Side-chain substitutions in a minibinder against PilM

The target is the pilus assembly protein PilM from Gammaproteobacteria.

Target sequence: MDVEAYALERSFGLLAAQLGNGHDELTVAVVDIGATMTTLSVLHHGRIIYTREQLFGGRQLTDEIQRRYGLSMEEAGLAKKQGGLPDDYVSEVLDPFKDALVQQVSRSLQFFFAAGQYNSVDHIMLAGGTASISGLEHLIQRRIGTPTMVANPFADMALSSKVNAGALASDAPALMIACGLALRSFD

Starting binder sequence: SEFDALIEEAEELLAEAEANIPITKRRIAAVDASGDKSKRAKKERANLVELADQYDKAAQLIRQVIRDTREGKMTAKQVRIKLAQFRRILRLLQ

In silico complex, binder last:
């Protein structure tokens, strides 16, 4: 088992607040949307039973912002997170990117179903730096028909007053692997 | 028989998946022959390599269903479900 798969299995237990105490009995698809890769990992009984990677990620959105609006990579990355893009951004750049992402998730799920005996998953959890894009969770749920939520491994944790809870919530899905690696040090 | 018809349908899907592998490999070769070293061309090449792999994996899965069906390991209902899944995959790969 590679380090990222181990880390994901460990951090999956932190999602109990979002999925409930019986979450090990569920079949859950974790879709990690990174910069260049989107990884589908299906978990049952706390173990990964399927993994599939697709060459698709948040960099494609950043690249299109750069190309369309003449921004640097740094400017496009910042604008992607903070806004301030022209009026046509949502309809001409963001919505087509979301549609492409949903197609990638659907394709990965279809290969999972075809490879085994499963015909559905109980939940989809979105992870990775791109998971927080506005409306993505809802769009995936509408198109695929599976309850979908953004992963937050910190949902059931006490946070010190020095931690900005709002900023952490926006970054939480990107931290799934890091949280799993941190949990390893307590074993 | 019902299973003979299902196997024939599966073999048609298998032929479709298998035919797309050399087609995709020719597209990879065309990118290579162009001499284009741009970031866009490198991304296109990587996407085509992934597509060829996806067609190969689809073919492997279809072959398994054909074997399992011939060996009596699947009901007709199970085979029909798998064939629907393969049609969706092939549509998504287009």
């Amino acid at each position: 088992m590679d380090v990222e798969a181990y880390a994901l299995e460990r951090s999956f237990g932190l999602l109990a607040a979002q999925l409930g105490n019986g979450h090990d009995e569920l079949t859950v698809a974790v879709v990690d949307i990174g910069a260049t890769m989107t990884t589908l990992s299906v978990l049952h009984h706390g173990r990964i039973i399927y993994t599939r990677e697709q060459l698709f990620g948040g960099r494609q959105l950043t690249d299109e912002i750069q190309r369309r609006y003449g921004l640097s990579m740094e400017e496009a990355g910042l604008a992607k997170k903070q806004g301030g893009l022209p009026d046509d951004y949502v309809s001409e750049v963001l919505d087509p990117f979301k549609d492409a992402l949903v197609q990638q998730v659907s394709r990965s799920l279809q290969f999972f179903f075809a490879a085994g005996q499963y015909n559905s998953v109980d939940h989809i959890m979105l992870a990775g730096g791109t998971a927080s894009i506005s409306g993505l969770e809802h769009l995936i749920q509408r198109r695929i028909g599976t309850p979908t939520m953004v992963a937050n491994p910190f949902a059931d944790m006490a946070l010190s007053s020095k931690v900005n809870a709002g900023a952490l919530a926006s970054d939480a899905p990107a931290l799934m692997i890091a949280c799993g690696l941190a949990l390893r040090s307590f074993d | 028989s019902e299973f003979d018809a299902l196997i024939e349908e599966a073999e048609e899907l298998l032929a479709e998946a298998e035919a797309n592998i050399p087609i995709t490999k020719r597209r990879i070769a065309a990118v290579d022959a162009s001499g284009d070293k741009s970031k866009r061309a490198k991304k296109e090449r990587a996407n085509l390599v992934e597509l060829a792999d996806q067609y190969d994996k689809a073919a492997q899965l279809i072959r398994q269903v054909i074997r399992d069906t011939r060996e009596g390991k699947m009901t007709a209902k199970q085979v029909r479900i798998k064939l629907a899944q393969f049609r969706r995959i092939l549509r998504l790969l287009q």

Every structure and binding outcome here is a computed prediction, not a measurement.

Step 1. Predicted affinity following Q54R/L92H turns out far lower than for the starting design, our first baseline. Beforehand, the binder's Gln54, on helix 2, hydrogen-bonds to the target's own Gln54 and rests against target Phe111. Binder Leu92, on helix 3, lies against target Gln110 and bonds through its backbone to target Arg107. The variant cannot be placed reliably, and we cannot tell which substitution is responsible. We keep neither.

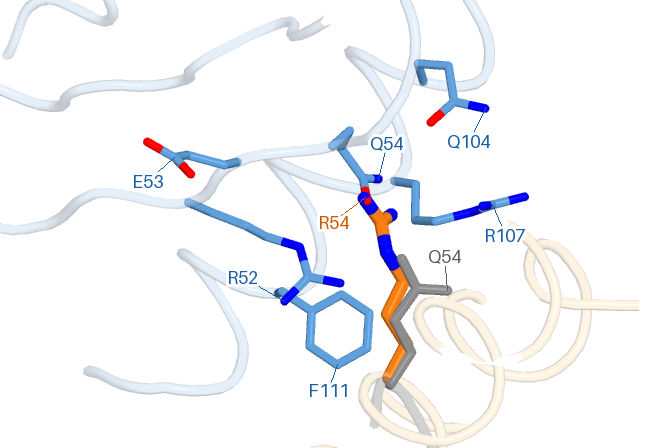
Q54R is laid onto the earlier pose near target Arg52, Gln54, Arg107 and Phe111, with the old side chain gray, the new one orange and target residues blue. In every panel, a dashed line is a polar contact in that particular model; only those that persist from model to model count as bonds in the text.

Step 2. The prediction is that K82F greatly weakens binding. Lys82, on binder helix 3, hydrogen-bonds to the backbone of target Phe113, Ala114 and Gly116, where a helix ends. Such helix ends expose carbonyl oxygens that suit a positive amino group. A phenyl ring cannot make those bonds, which may be why no convincing complex emerges. Lys82 stays.

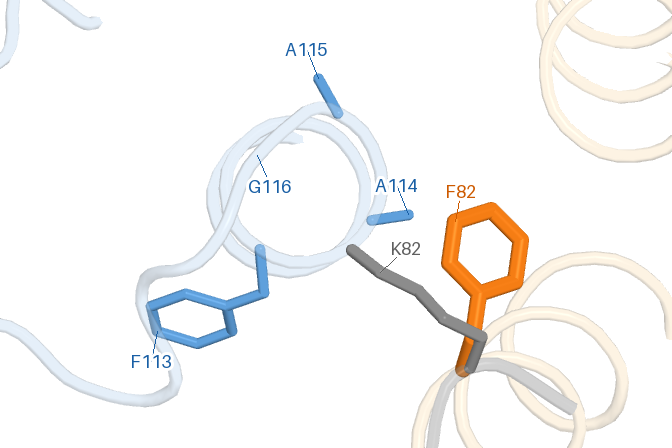
K82F is overlaid on the earlier pose beside target Phe113, Ala114, Ala115 and Gly116.

Step 3. We set K43M/N47Q against the baseline and find its modelled binding far superior. Both positions are on binder helix 2. Asn47 only grazes target Leu55, whereas Gln47, one carbon longer, hydrogen-bonds to that strand residue's backbone. Lys43 leans on target Gln60, while Met43 has no consistent partner, and the salt bridge from binder Lys39 to target Asp63 also disappears. The gain could reflect a better fit at position 47 or less positive charge near target Arg59 and Arg67, but this step cannot separate the two. Both substitutions enter the baseline.

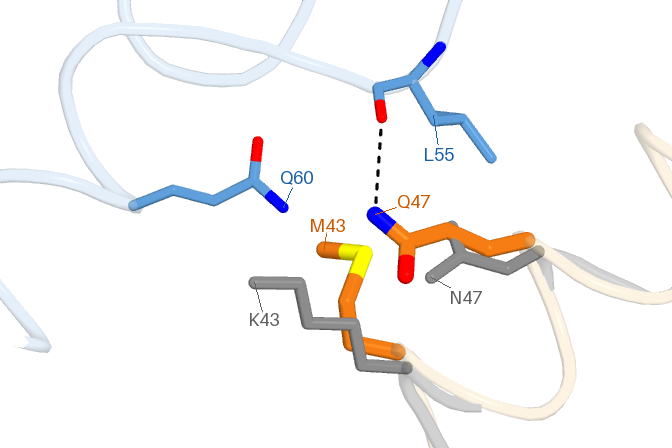
K43M/N47Q is shown with target Leu55 and Gln60.

Step 4. After I89W, computed affinity comes out much lower. Ile89, on binder helix 3, nestles against target Gln110 and Phe111, and with tryptophan there the binder finds no dependable placement. The likely reason is that the bulky indole does not fit between two closely set helices. We retain Ile89.

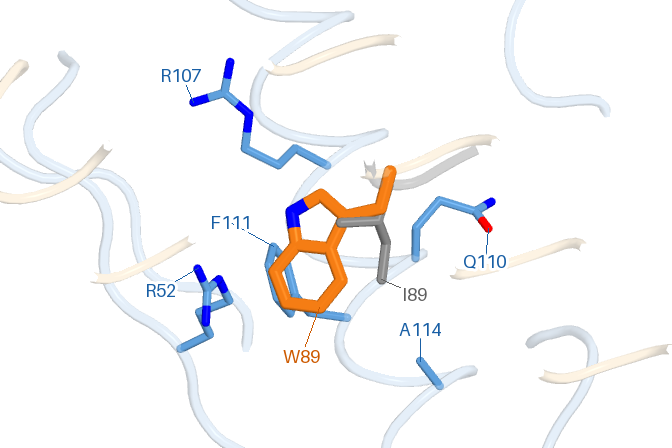
I89W is superimposed on the earlier pose among target Arg52, Arg107, Gln110, Phe111 and Ala114.

Step 5. R88E is expected to strengthen binding. At this position on binder helix 3, arginine and glutamate both lie against target Gln110, so the contacts alone do not explain the gain. One possibility is longer-range electrostatics: that target helix also carries Arg107, which may prefer a negative neighbor. Glu88 joins the baseline.

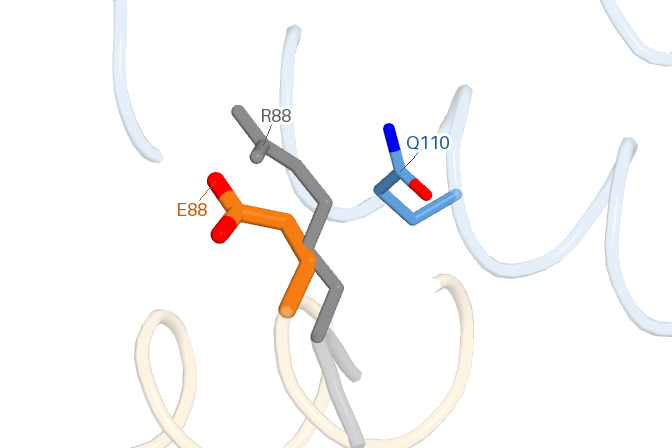
R88E is shown beside target Gln110.

Step 6. When L93E is compared with the baseline, its predicted binding proves inferior. Leu93, near the end of binder helix 3, sits against target Arg107, and glutamate does the same without forming a salt bridge. Elsewhere, binder Gln54 loses its hydrogen bond to target Gln54, while binder Lys57 leaves target Phe111 and comes close to the positive target Arg52. A charge in place of leucine seems to unsettle the surrounding interface, even with an arginine next door. Leu93 remains.

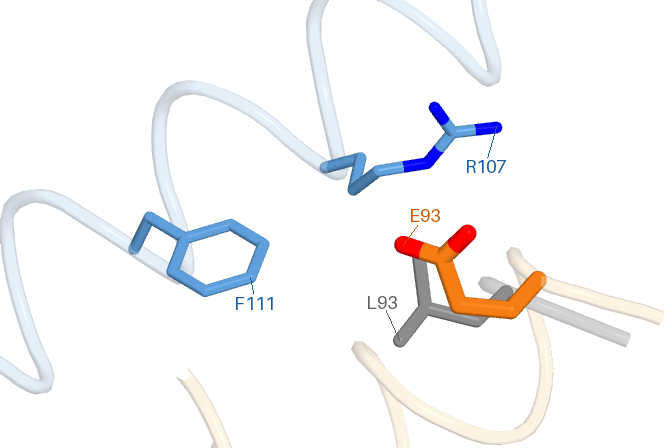
L93E is shown with target Arg107 and Phe111.

Step 7. With Q85I, predicted affinity ends up far lower. Gln85, on binder helix 3, fits against target Phe113 and Ala114 and hydrogen-bonds to target Asn119. The variant docks differently, with Ile85 touching target Leu71 and Pro86 instead. Isoleucine is branched and has no side-chain amide, so I infer that glutamine's shape and hydrogen bond help hold the original arrangement. We keep Gln85.

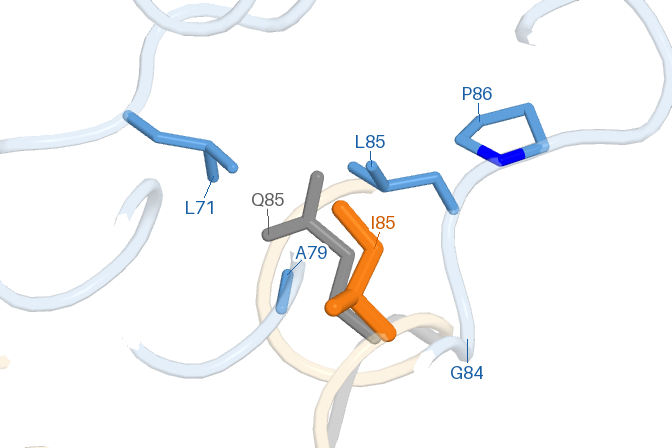
Q85I is shown with the old binder laid onto the new pose, near target Leu71, Ala79, Gly84, Leu85 and Pro86.

Step 8. The expectation for L61N/K82E is much weaker binding. In the baseline, Leu61 on binder helix 2 touches target Ala114, and binder Lys82 bonds to the backbone at the end of that same target helix. The variant has no trustworthy bound arrangement. Glutamate, like the phenylalanine of step 2, cannot donate those hydrogen bonds, which makes K82E a plausible cause, although L61N may contribute. Neither is carried forward.

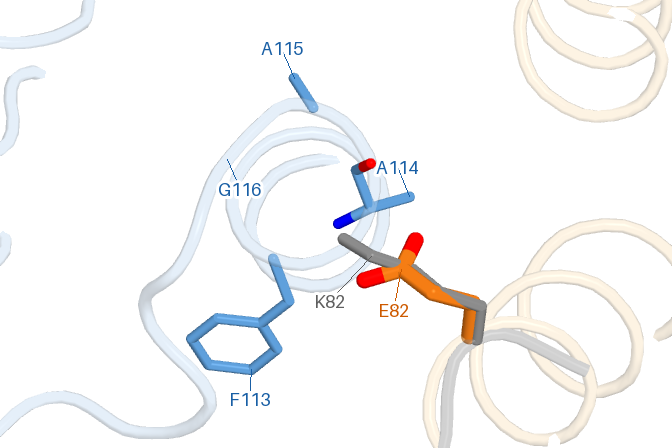
K82E is laid onto the earlier pose next to target Phe113, Ala114, Ala115 and Gly116.

Step 9. Set beside the baseline, K57E shows superior computed binding. Lys57, on binder helix 2, rests on target Phe111. Glutamate preserves that contact and adds a salt bridge to Arg52 on the target's strand. It appears to suit both neighbors, offering its carbon chain to the ring and its carboxylate to the arginine. Glu57 becomes part of the baseline.

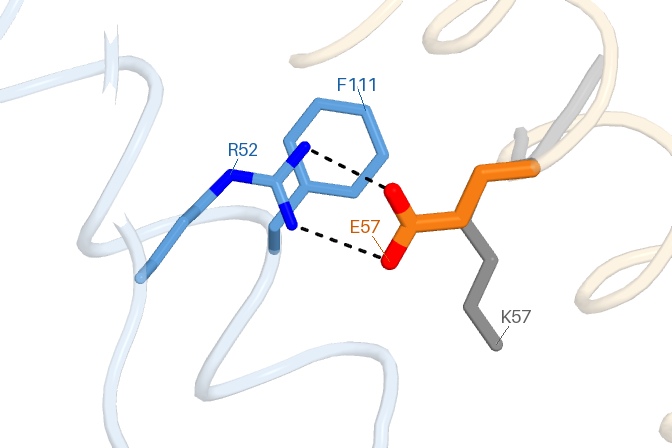
K57E is shown with target Arg52 and Phe111.

Step 10. Modelled affinity following Q47I turns out essentially unchanged. Binder Gln47 hydrogen-bonds to the backbone of target Leu55, while isoleucine merely brushes target Leu55 and Gln60. That bond therefore looks dispensable, which warns us against giving it all the credit for step 3. The baseline keeps Gln47.

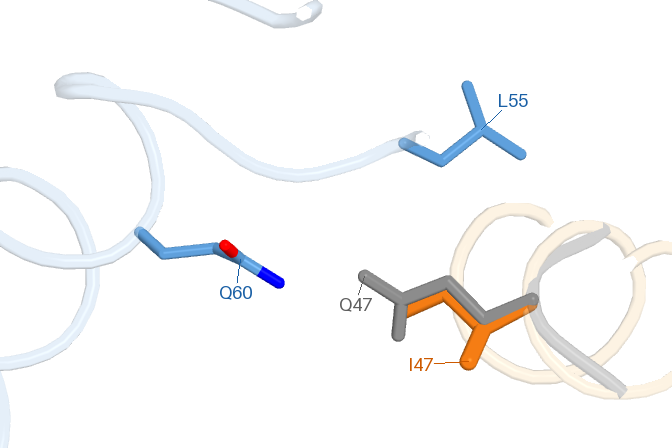
Q47I is shown near target Leu55 and Gln60.

Step 11. The prediction for E57F is that it weakens binding. The binder's new ring lies against target Arg52 and Phe111, but the salt bridge is gone. Binder Ala58 gains contact with target Phe111 as binder Leu61 loses it, the hydrogen bond between the two Gln54 residues breaks, and binder Lys39 is no longer close to target Arg59. Hydrophobic bulk seems a poor replacement for a polar partner to the target's Arg52. Glu57 stays.

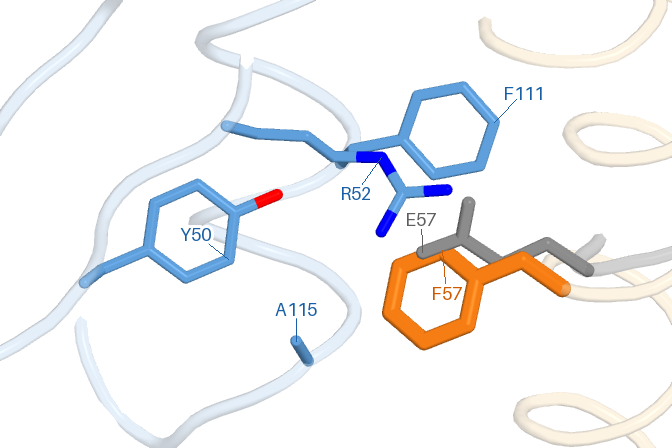
E57F is shown among target Tyr50, Arg52, Phe111 and Ala115.

Step 12. We compare R40H with the baseline and find its predicted binding about the same. Arg40, on binder helix 2, sits near the similarly charged target Arg67. Histidine instead touches target Asp63, and binder Leu61 loses contact with target Ala115. Either the apparent repulsion costs little or the changes offset each other. We stay with Arg40.

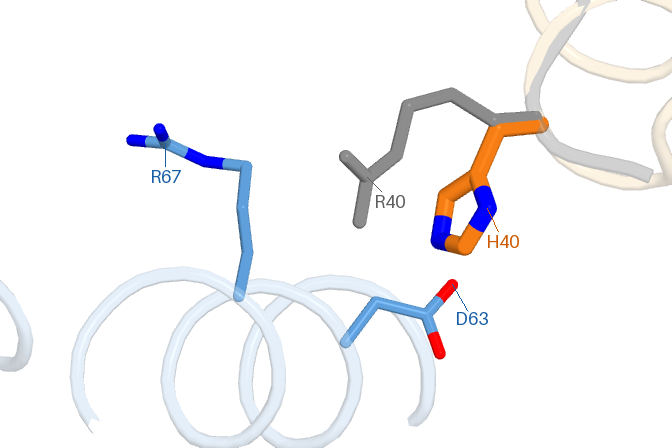
R40H is shown with target Asp63 and Arg67.

Step 13. After L51K, computed affinity comes out roughly level. Neither leucine nor lysine at this position on binder helix 2 makes lasting contact with the target, which probably explains why the added charge matters so little. Leu51 is retained.

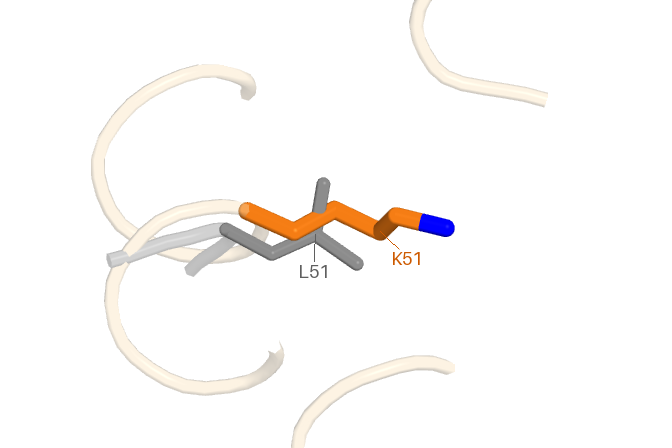
L51K is shown with no target residue close enough to draw.

Step 14. L61G is expected to leave binding about where it is. Binder Leu61 lies against target Phe111 and Ala115, and glycine holds neither contact. These contacts apparently contribute little, which adds to the suspicion on K82E in step 8, though asparagine at position 61 is untested alone. The baseline keeps Leu61.

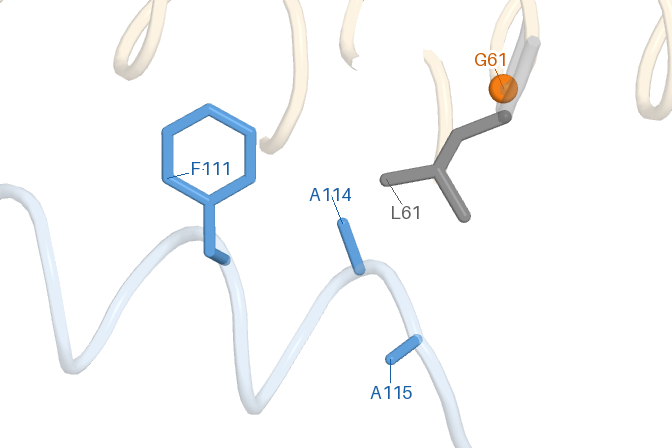
L61G is shown beside target Phe111, Ala114 and Ala115.

Step 15. Weighed against the baseline, E57Q is practically indistinguishable in modelled binding. Binder Gln57 replaces the salt bridge to target Arg52 with a hydrogen bond and gives up the contact with target Phe111. Since lysine and phenylalanine both fare worse than glutamate, what seems to count is a polar partner for that arginine, with or without a full negative charge. Glu57 remains.

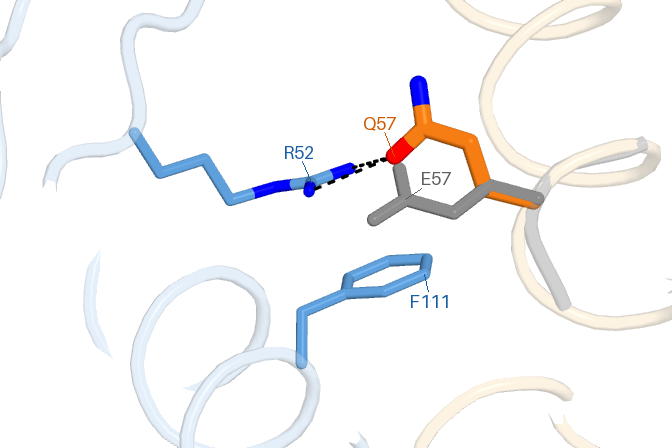
E57Q is shown with target Arg52 and Phe111.

The best design overall is the baseline from step 9, carrying K43M/N47Q/K57E/R88E. It is predicted to bind far better than the starting design, and its interface is modelled with confidence.

Final binder sequence: SEFDALIEEAEELLAEAEANIPITKRRIAAVDASGDKSKRAKMERAQLVELADQYDEAAQLIRQVIRDTREGKMTAKQVRIKLAQFREILRLLQ

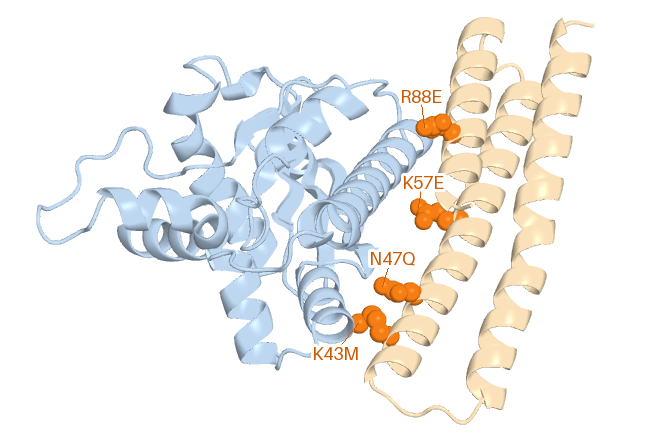
The whole final complex is shown with the target pale blue, the binder pale orange and the side chains that differ from the start as orange spheres.

So what does PilM want from a binder? The predictions favor two helices covering the target's helix from Gln103 to Ala115 and its strand from Arg52 to Leu55. On binder helix 3, they favor lysine at 82 to bond to the end of the target helix, glutamine at 85 to reach target Asn119, and medium-sized hydrophobic side chains at 89 and 93 around target Phe111. At 88 they prefer glutamate to arginine.

On binder helix 2, they favor glutamate or glutamine at 57, facing target Arg52, and the pairing of Met43 with Gln47, although isoleucine serves about as well at 47. Binder Gln54 and Leu92 are worth preserving, with the caveat that they are only changed together. Binder Glu50 also bonds to the target strand, but its importance is untested. Binder positions 40, 51 and 61 tolerate histidine, lysine and glycine respectively.

The predictions argue against giving the binder a side chain that cannot donate hydrogen bonds at 82, isoleucine at 85, a large ring at 89, glutamate at 93, or lysine or phenylalanine at 57.